Designing a nanobody against a bacterial DUF4258 domain-containing protein

Target sequence: MFDINKLNSDLWLALDNNKDFFKQELYRELCEEHILYGIQVKELARREDRDDVLFLLLDSSNRYAVVHLTWTGKEEKNSYFPATRLYSNFTDVINANNY

Starting nanobody, numbered sequentially rather than by an antibody scheme: QVQLQESGGGLVAAGGSLRLSCAASGNIKSPFLMGWYRQAPGKERELVASILYGGYTYYADSVKGRFTISRDNAKNTVYLAMASLKPEDTAVYYCAALVVRPGSVVIGGRGSFNYWGQGTQVTVSS

Predicted complex (target, then binder):
């Protein structure tokens, strides 16, 4: 379960998960071939030293994505962008992303 | 260890139908993405269809309108209903899955499968 207090506070800032600023940029960037296309998400936290945003996938799987947004504001031509790392649970997010 | 087992292949006349099944086994969370590839003799393997955990689907243009992919997340099973079969559909069909492992990195794209079945032969006679 997401808990901002388990993320390194020098790196990660919690987002207002009732807002949609970062998820709307994600949706603008996704092409049809992208692994996240068609999935509703909830923005949870962002990392200021990179353009990385942590999302919860709202597909009932309780999975997380760390997405390196490109901030182009438009659909990417290559389905490798925005670069996406998937995690089965929040513990795996912590283990990979607190450095 | 994740294992994928296909079933439902066989011989069918042109215009006929078949339904493929593939179950993923192992002590795993249900795969994030499941799909089907096929490989005809002398050709490269191609992605036929895929389906996300949440139900979003992809189809190759060559099969749109004729094939339907579905999944049962509780059974870790994906299905491919094939209708209006043509001789060109003759191939070995491979089940594929993306299982998100601890510490794994998945670069975007719906070709990001990490587990494969042994394949099942589908032969469509003219």
């Amino acid at each position: 379960m997401f808990d901002i207090n388990k993320l390194n506070s020098d790196l990660w800032l919690a987002l207002d998960n009732n807002k949609d600023f970062f998820k709307q940029e994600l949706y603008r960037e996704l092409c049809e071939e992208h692994i996240l296309y068609g999935i509703q998400v909830k923005e949870l936290a962002r990392r200021e030293d990179r353009d990385d945003v942590l999302f919860l996938l709202l597909d009932s799987s309780n999975r997380y994505a760390v997405v390196h947004l490109t901030w182009t504001g438009k659909e990417e031509k290559n389905s490798y962008f925005p670069a996406t790392r998937l995690y089965s649970n929040f513990t795996d997010v912590i283990n990979a992303n607190n450095y | 260890q994740v294992q994928l087992q296909e079933s439902g292949g066989g011989l069918v006349a042109a215009g006929g139908s078949l339904r493929l099944s593939c179950a993923a086994s192992g002590n795993i969370k249900s795969p994030f993405l499941m799909g089907w590839y096929r490989q005809a003799p002398g050709k490269e393997r191609e992605l036929v269809a895929s389906i996300l955990y949440g139900g979003y689907t992809y189809y190759a243009d060559s099969v749109k309108g004729r094939f339907t992919i579905s999944r049962d997340n509780a059974k870790n099973t994906v299905y491919l209903a094939m209708a209006s079969l043509k001789p060109e559909d003759t191939a070995v069909y491979y089940c594929a899955a993306l299982v998100v492992r601890p510490g794994s990195v998945v670069i975007g794209g719906r070709g990001s499968f990490n587990y494969w079945g042994q394949g099942t032969q589908v032969t469509v006679s003219s």

All structures and outcomes here are computed predictions, untested by experiment.

1. Scoring of the binder swap P31S places its predicted binding far below that of the starting design, which remains the running best. P31, in CDR1, only grazes target R63, yet with serine the binder cannot be placed reliably. So slight a contact does not explain the loss; proline's rigid ring may hold the loop in shape.

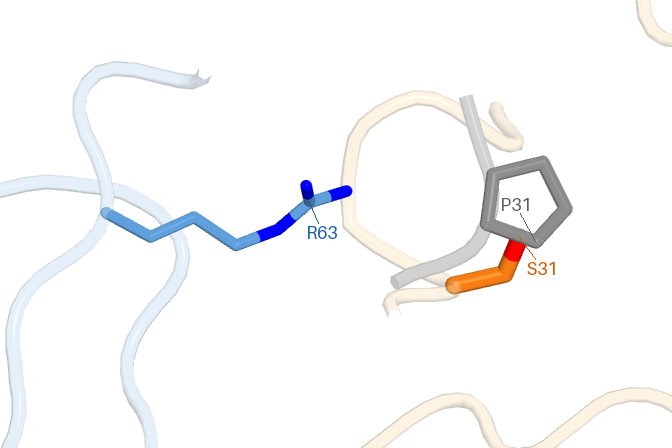
P31S near target R63, with the old side chain gray, the new one orange and target residues blue. These views use one predicted model apiece and draw its polar contacts as dashes; only those that persist from model to model count as bonds in the text.

2. There is reason to expect that V100L, in CDR3, makes binding stronger. Leucine rests against target L86 and Y87 as valine does, though a backbone hydrogen bond to target S88 disappears. Elsewhere, binder P102 gains contact with target D92, and binder R110 with target I35. The longer side chain may seat the loop better. This mutant becomes the running best.

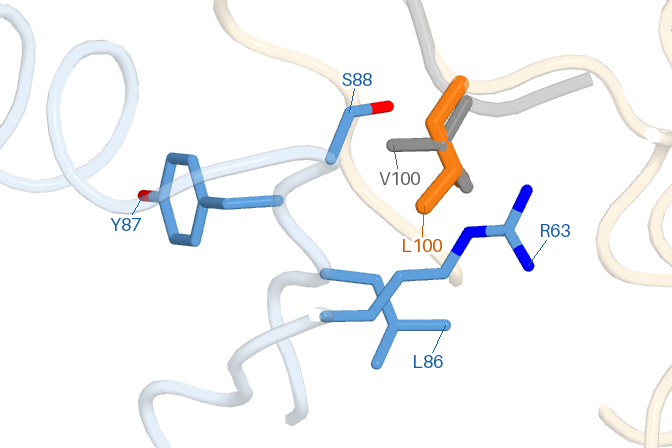
V100L with target R63, L86, Y87 and S88.

3. Built from the running best, the V106E mutant is predicted to be much the weaker binder. In CDR3, V106 lies against target I35 and L86 and shares a backbone hydrogen bond with target T84. Glutamate gives these up to touch and hydrogen-bond target Y80, and neighbouring contacts rearrange. A charge probably fits this hydrophobic patch poorly.

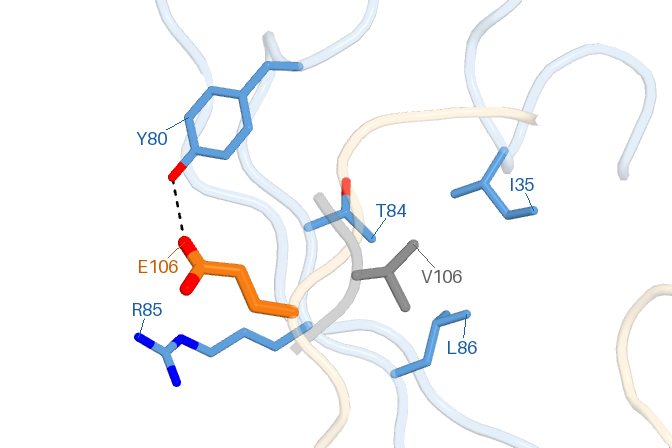
V106E with target I35, Y80, T84, R85 and L86.

4. Compared with the running best, the S104D mutant is judged far worse in modelled binding. This CDR3 serine brushes target R85 and L86. Aspartate brushes only L86, and binder V106 loses its backbone bond to target T84, suggesting that the swap disturbs the loop's path.

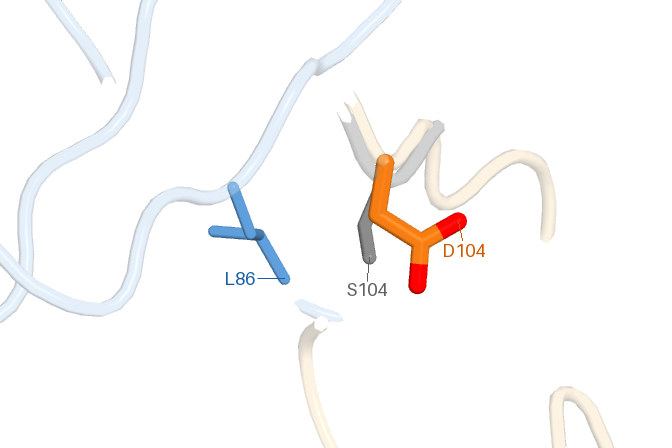
S104D beside target L86.

5. Scoring of V105I, V106E and G109S together puts predicted binding far below the running best. These CDR3 positions previously meet target R85, the I35 and L86 patch and, lightly, E33, I35 and S79, respectively. The mutant has no dependable placement. V106E is harmful alone and may be sufficient, so the other swaps cannot be judged.

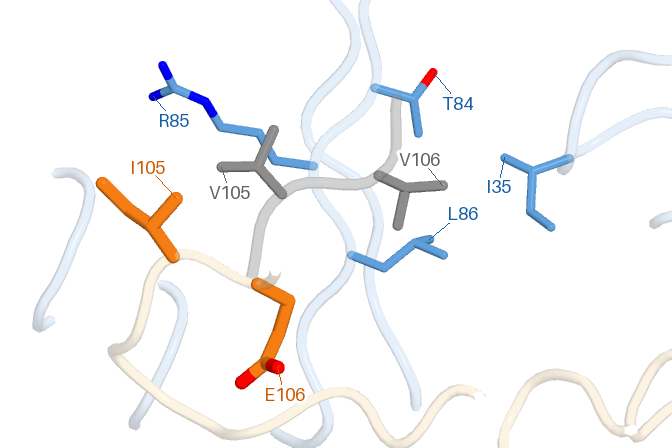
V106E and V105I with target I35, T84, R85 and L86.

6. L52S, in CDR2, is expected to make binding much weaker. Leucine presses against target I39, whereas serine leaves the binder's position uncertain. A small polar side chain presumably cannot cover this hydrophobic surface.

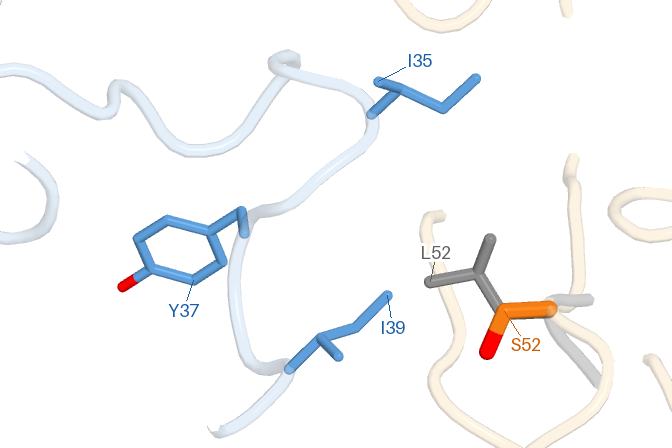
L52S with target I35, Y37 and I39.

7. Made from the running best, the I107Y mutant is predicted to be the weaker binder. In CDR3, tyrosine keeps isoleucine's contact with target Y80 and adds target A83. However, binder P102 loses target D92 and binder R110 loses target I35. Accommodating the ring may pull other parts of the loop away.

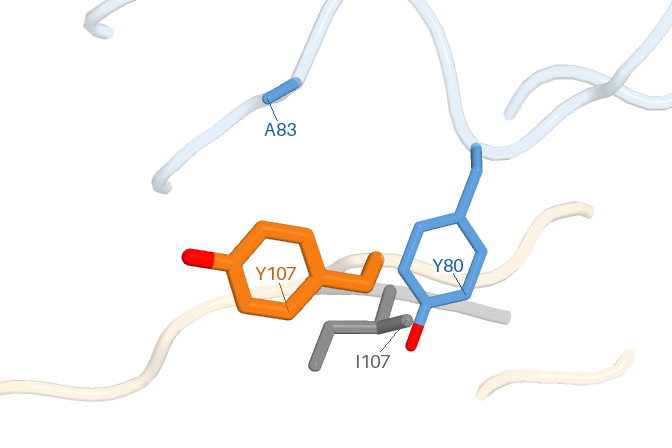
I107Y with target Y80 and A83.

8. Set against the running best, the F32D mutant has far worse computed binding. From CDR1, F32 nestles among target I35, I39, L57, R63 and L86. With aspartate, no reliable complex emerges. Even with an arginine nearby, a small acid seems a poor substitute for a ring in this largely nonpolar site.

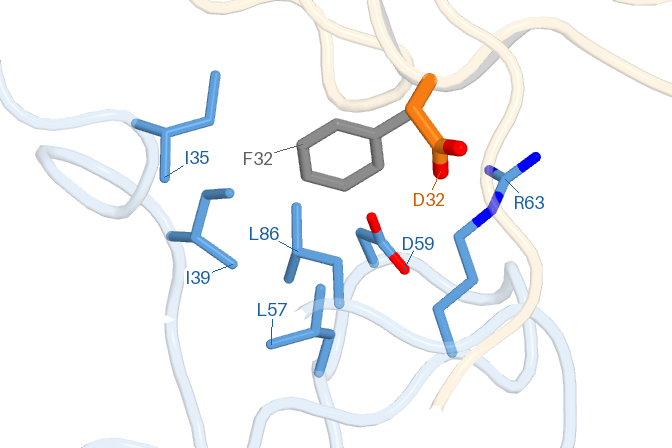
F32D with target I35, I39, L57, D59, R63 and L86.

9. Scoring places Y53A far below the running best in predicted binding. This CDR2 tyrosine lies against target D59 and S61, and with alanine the binder finds no clear placement. A methyl group is probably too small to replace the ring's broad face.

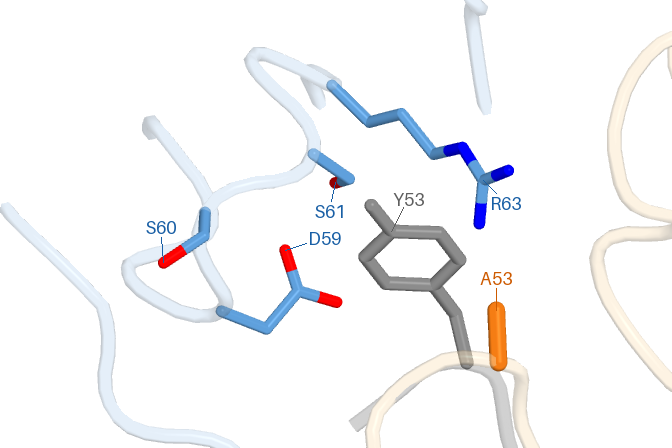
Y53A with target D59, S60, S61 and R63.

10. There is reason to expect that L100A, S104M and G109P together make binding much weaker. Beforehand, binder L100 contacts target L86 and Y87, while the other two CDR3 positions touch the target only lightly. Afterwards the complex is uncertain. Lost packing, added bulk or a stiffened backbone could each be responsible.

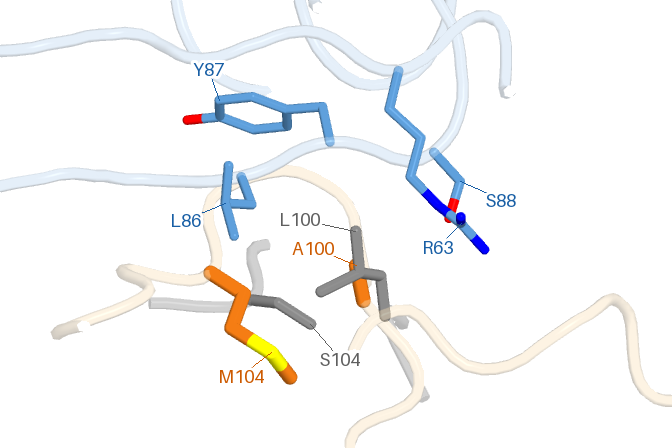
L100A and S104M with target R63, L86, Y87 and S88.

11. Built from the running best, the mutant with L52N, P102R and V105F is predicted to bind far more weakly. The original residues meet target I39, D92 and R85, respectively; their replacements yield no trustworthy arrangement. A polar residue at binder position 52 echoes L52S, but the blame cannot be divided.

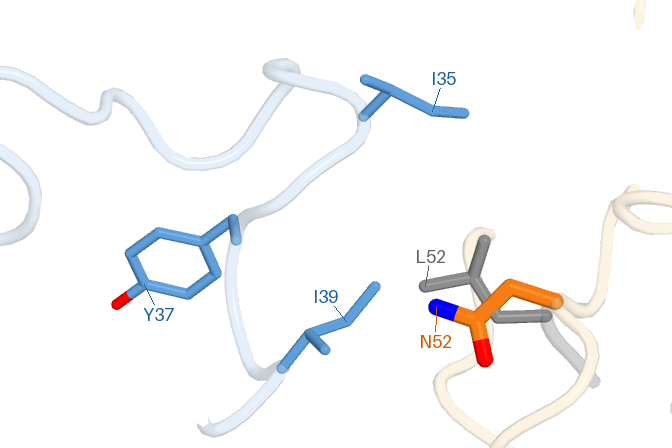
L52N with target I35, Y37 and I39.

12. Compared with the running best, the mutant with K29E, Y56I and I107V is judged better in modelled binding. In CDR1, K29 hydrogen-bonds to the backbone of target S61 and S88 but holds a positive charge near target R63. Glutamate forms a salt bridge with that arginine and hydrogen-bonds to S88. In CDR2, position 56 shifts from target Y37 and G38 to G38 and I39, while V107 in CDR3 still touches target Y80. Binder F32 loses target I39, and binder Y53 loses target D59. Turning repulsion into attraction plausibly helps, although no swap is tested alone. All three enter the new running best.

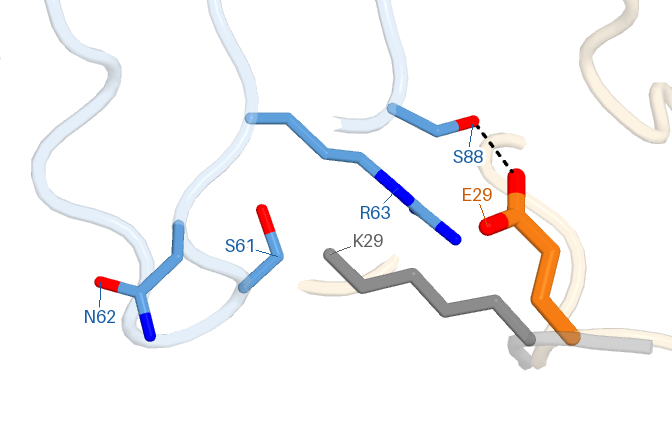
K29E with target S61, N62, R63 and S88.

13. Scoring of L100V puts predicted binding far below the running best. Leucine here contacts target L86, and restoring valine leaves the binder without a reliable placement. This agrees with mutant 2: leucine's extra reach appears to matter.

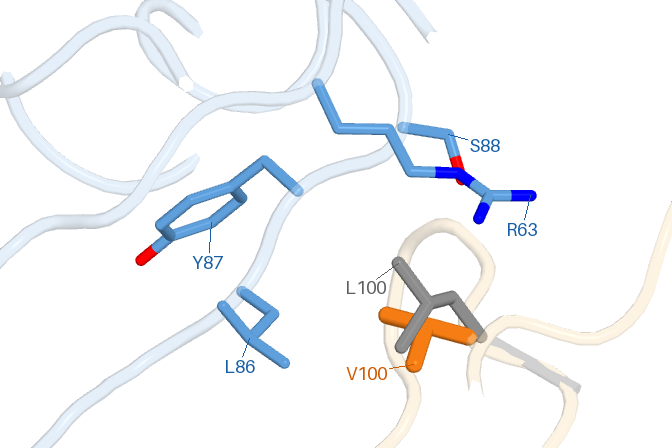
L100V with target R63, L86, Y87 and S88.

14. Y53I, Y58F and V105D together are expected to weaken binding. In CDR2, I53 retains contact with target S61, while position 58 trades packing against target E33 for a faint touch on E32. Position 105 goes from resting on target R85 to skimming it and T84. Binder V106 moves from target L86 to Y80, and binder V107 from target Y80 to I35 and T84. Looser packing may contribute, but no single cause is isolated.

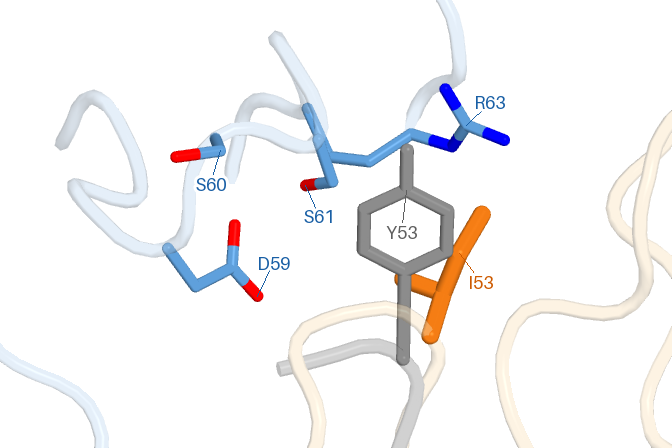
Y53I with target D59, S60, S61 and R63.

15. Made from the running best, the Y53E mutant is predicted to be much the weaker binder. Tyrosine rests on target S61, whereas glutamate holds no lasting contact. The binder shifts, its V106 leaving target L86 and its V107 leaving target Y80. Losing the ring probably hurts, perhaps along with repulsion from target D59.

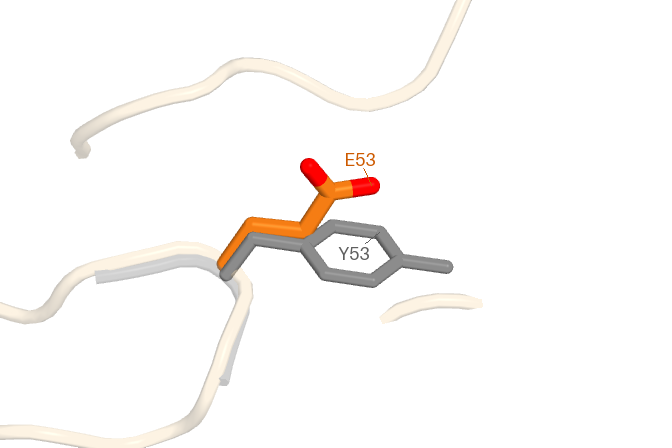
Y53E, with no target residues drawn.

16. Set against the running best, the mutant with Y53E, V106M and V107I has far worse computed binding. The old residues engage target S61, I35, L86, T84 and Y80, but the mutant cannot be positioned with confidence. Y53E is damaging alone, so little can be inferred about its companions.

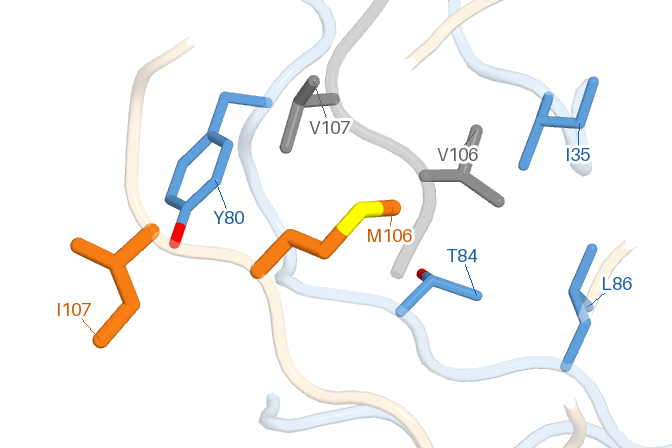
V106M and V107I with target I35, Y80, T84 and L86.

17. Scoring places S104G far above the running best in predicted binding. Serine's backbone bonds to target L86; glycine's bonds to target R85, and binder V105 takes over the backbone pairing with L86. Binder V107 leaves target Y80 to touch I35 and pair backbones with T84. Binder V105 and V106 give up packing against target R85 and L86, respectively. Glycine's flexibility may let CDR3 settle one residue along the target's strand. This mutant becomes the running best.

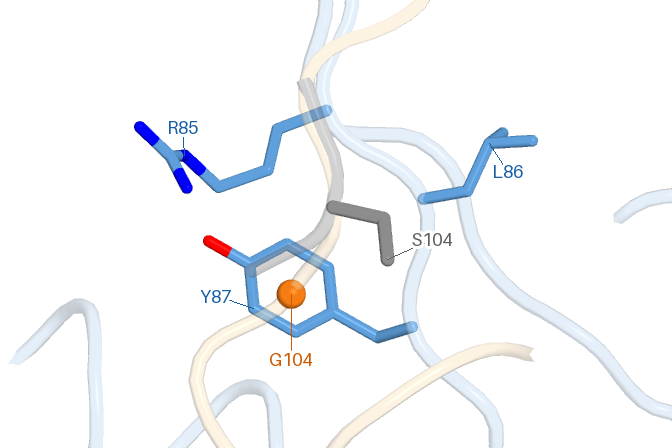
S104G with target R85, L86 and Y87.

18. There is reason to expect that P102V makes binding much weaker. This CDR3 proline only skims target Y87 and D92, yet valine leaves the complex uncertain. The contacts do not explain this; proline may preorganize the loop.

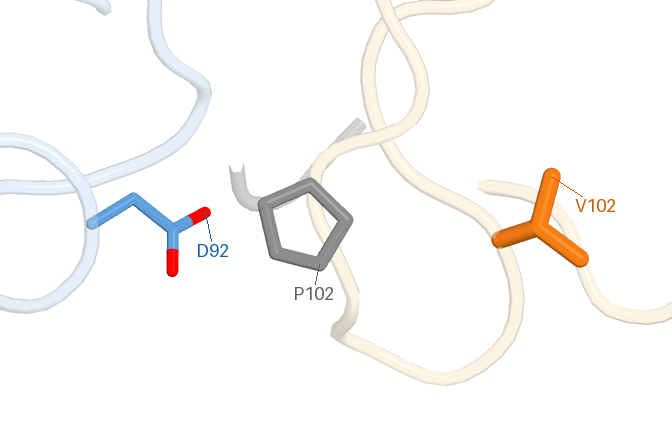
P102V beside target D92.

19. Built from the running best, the mutant with Y53T, G108I and G109I is predicted to bind far more weakly. Binder Y53 contacts target S61, while the backbones of the CDR3 glycines hydrogen-bond to target I35 and S79. No dependable placement survives the swaps. Branched side chains may obstruct the loop, though losing the tyrosine could also account for the result.

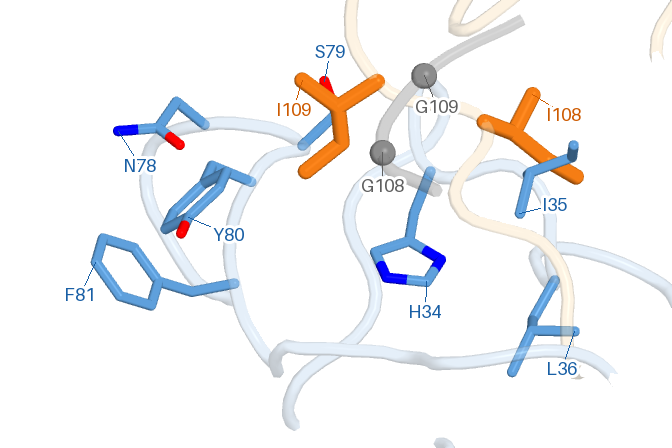
G108I and G109I with target H34, I35, S79, Y80 and their neighbours.

The best design overall carries K29E, Y56I, V100L, S104G and I107V. Its interface is modelled with confidence, and its predicted binding is far better than the starting design's.

Final sequence: QVQLQESGGGLVAAGGSLRLSCAASGNIESPFLMGWYRQAPGKERELVASILYGGITYYADSVKGRFTISRDNAKNTVYLAMASLKPEDTAVYYCAALVLRPGGVVVGGRGSFNYWGQGTQVTVSS

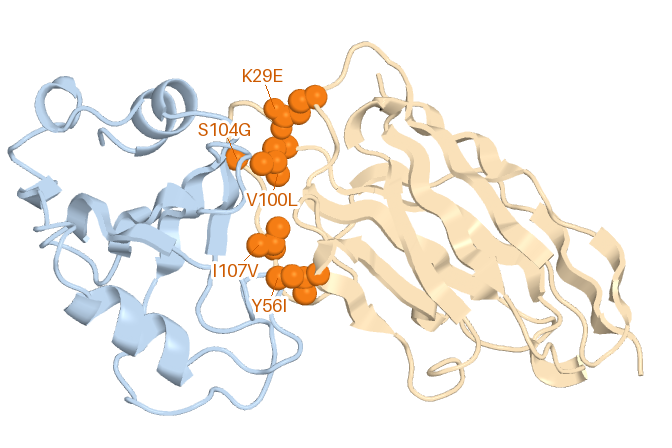
The final complex, with the target pale blue, the binder pale orange and side chains that differ from the start as orange spheres.

Against this target, the predictions favor hydrophobic cover for the patch around target I35, I39, L57 and L86. The binder supplies it with an aromatic ring at 32 and leucines at 52 and 100, while its tyrosine at 53 rests on target S61. An acid at binder position 29, facing target R63, is favored as a set with the aliphatic I56 and V107.

The predictions also favor a CDR3 that can hydrogen-bond through its backbone. With glycine at 104, binder V105 and V107 pair with target L86 and T84, while binder G108, G109 and R110 reach target I35, S79 and E33. The swaps to avoid in the binder are acids at 32, 53, 104 or 106, small polar residues at 52, shorter side chains at 53 or 100, a bulky ring at 107, and replacement of the prolines at 31 and 102, however little they touch the target.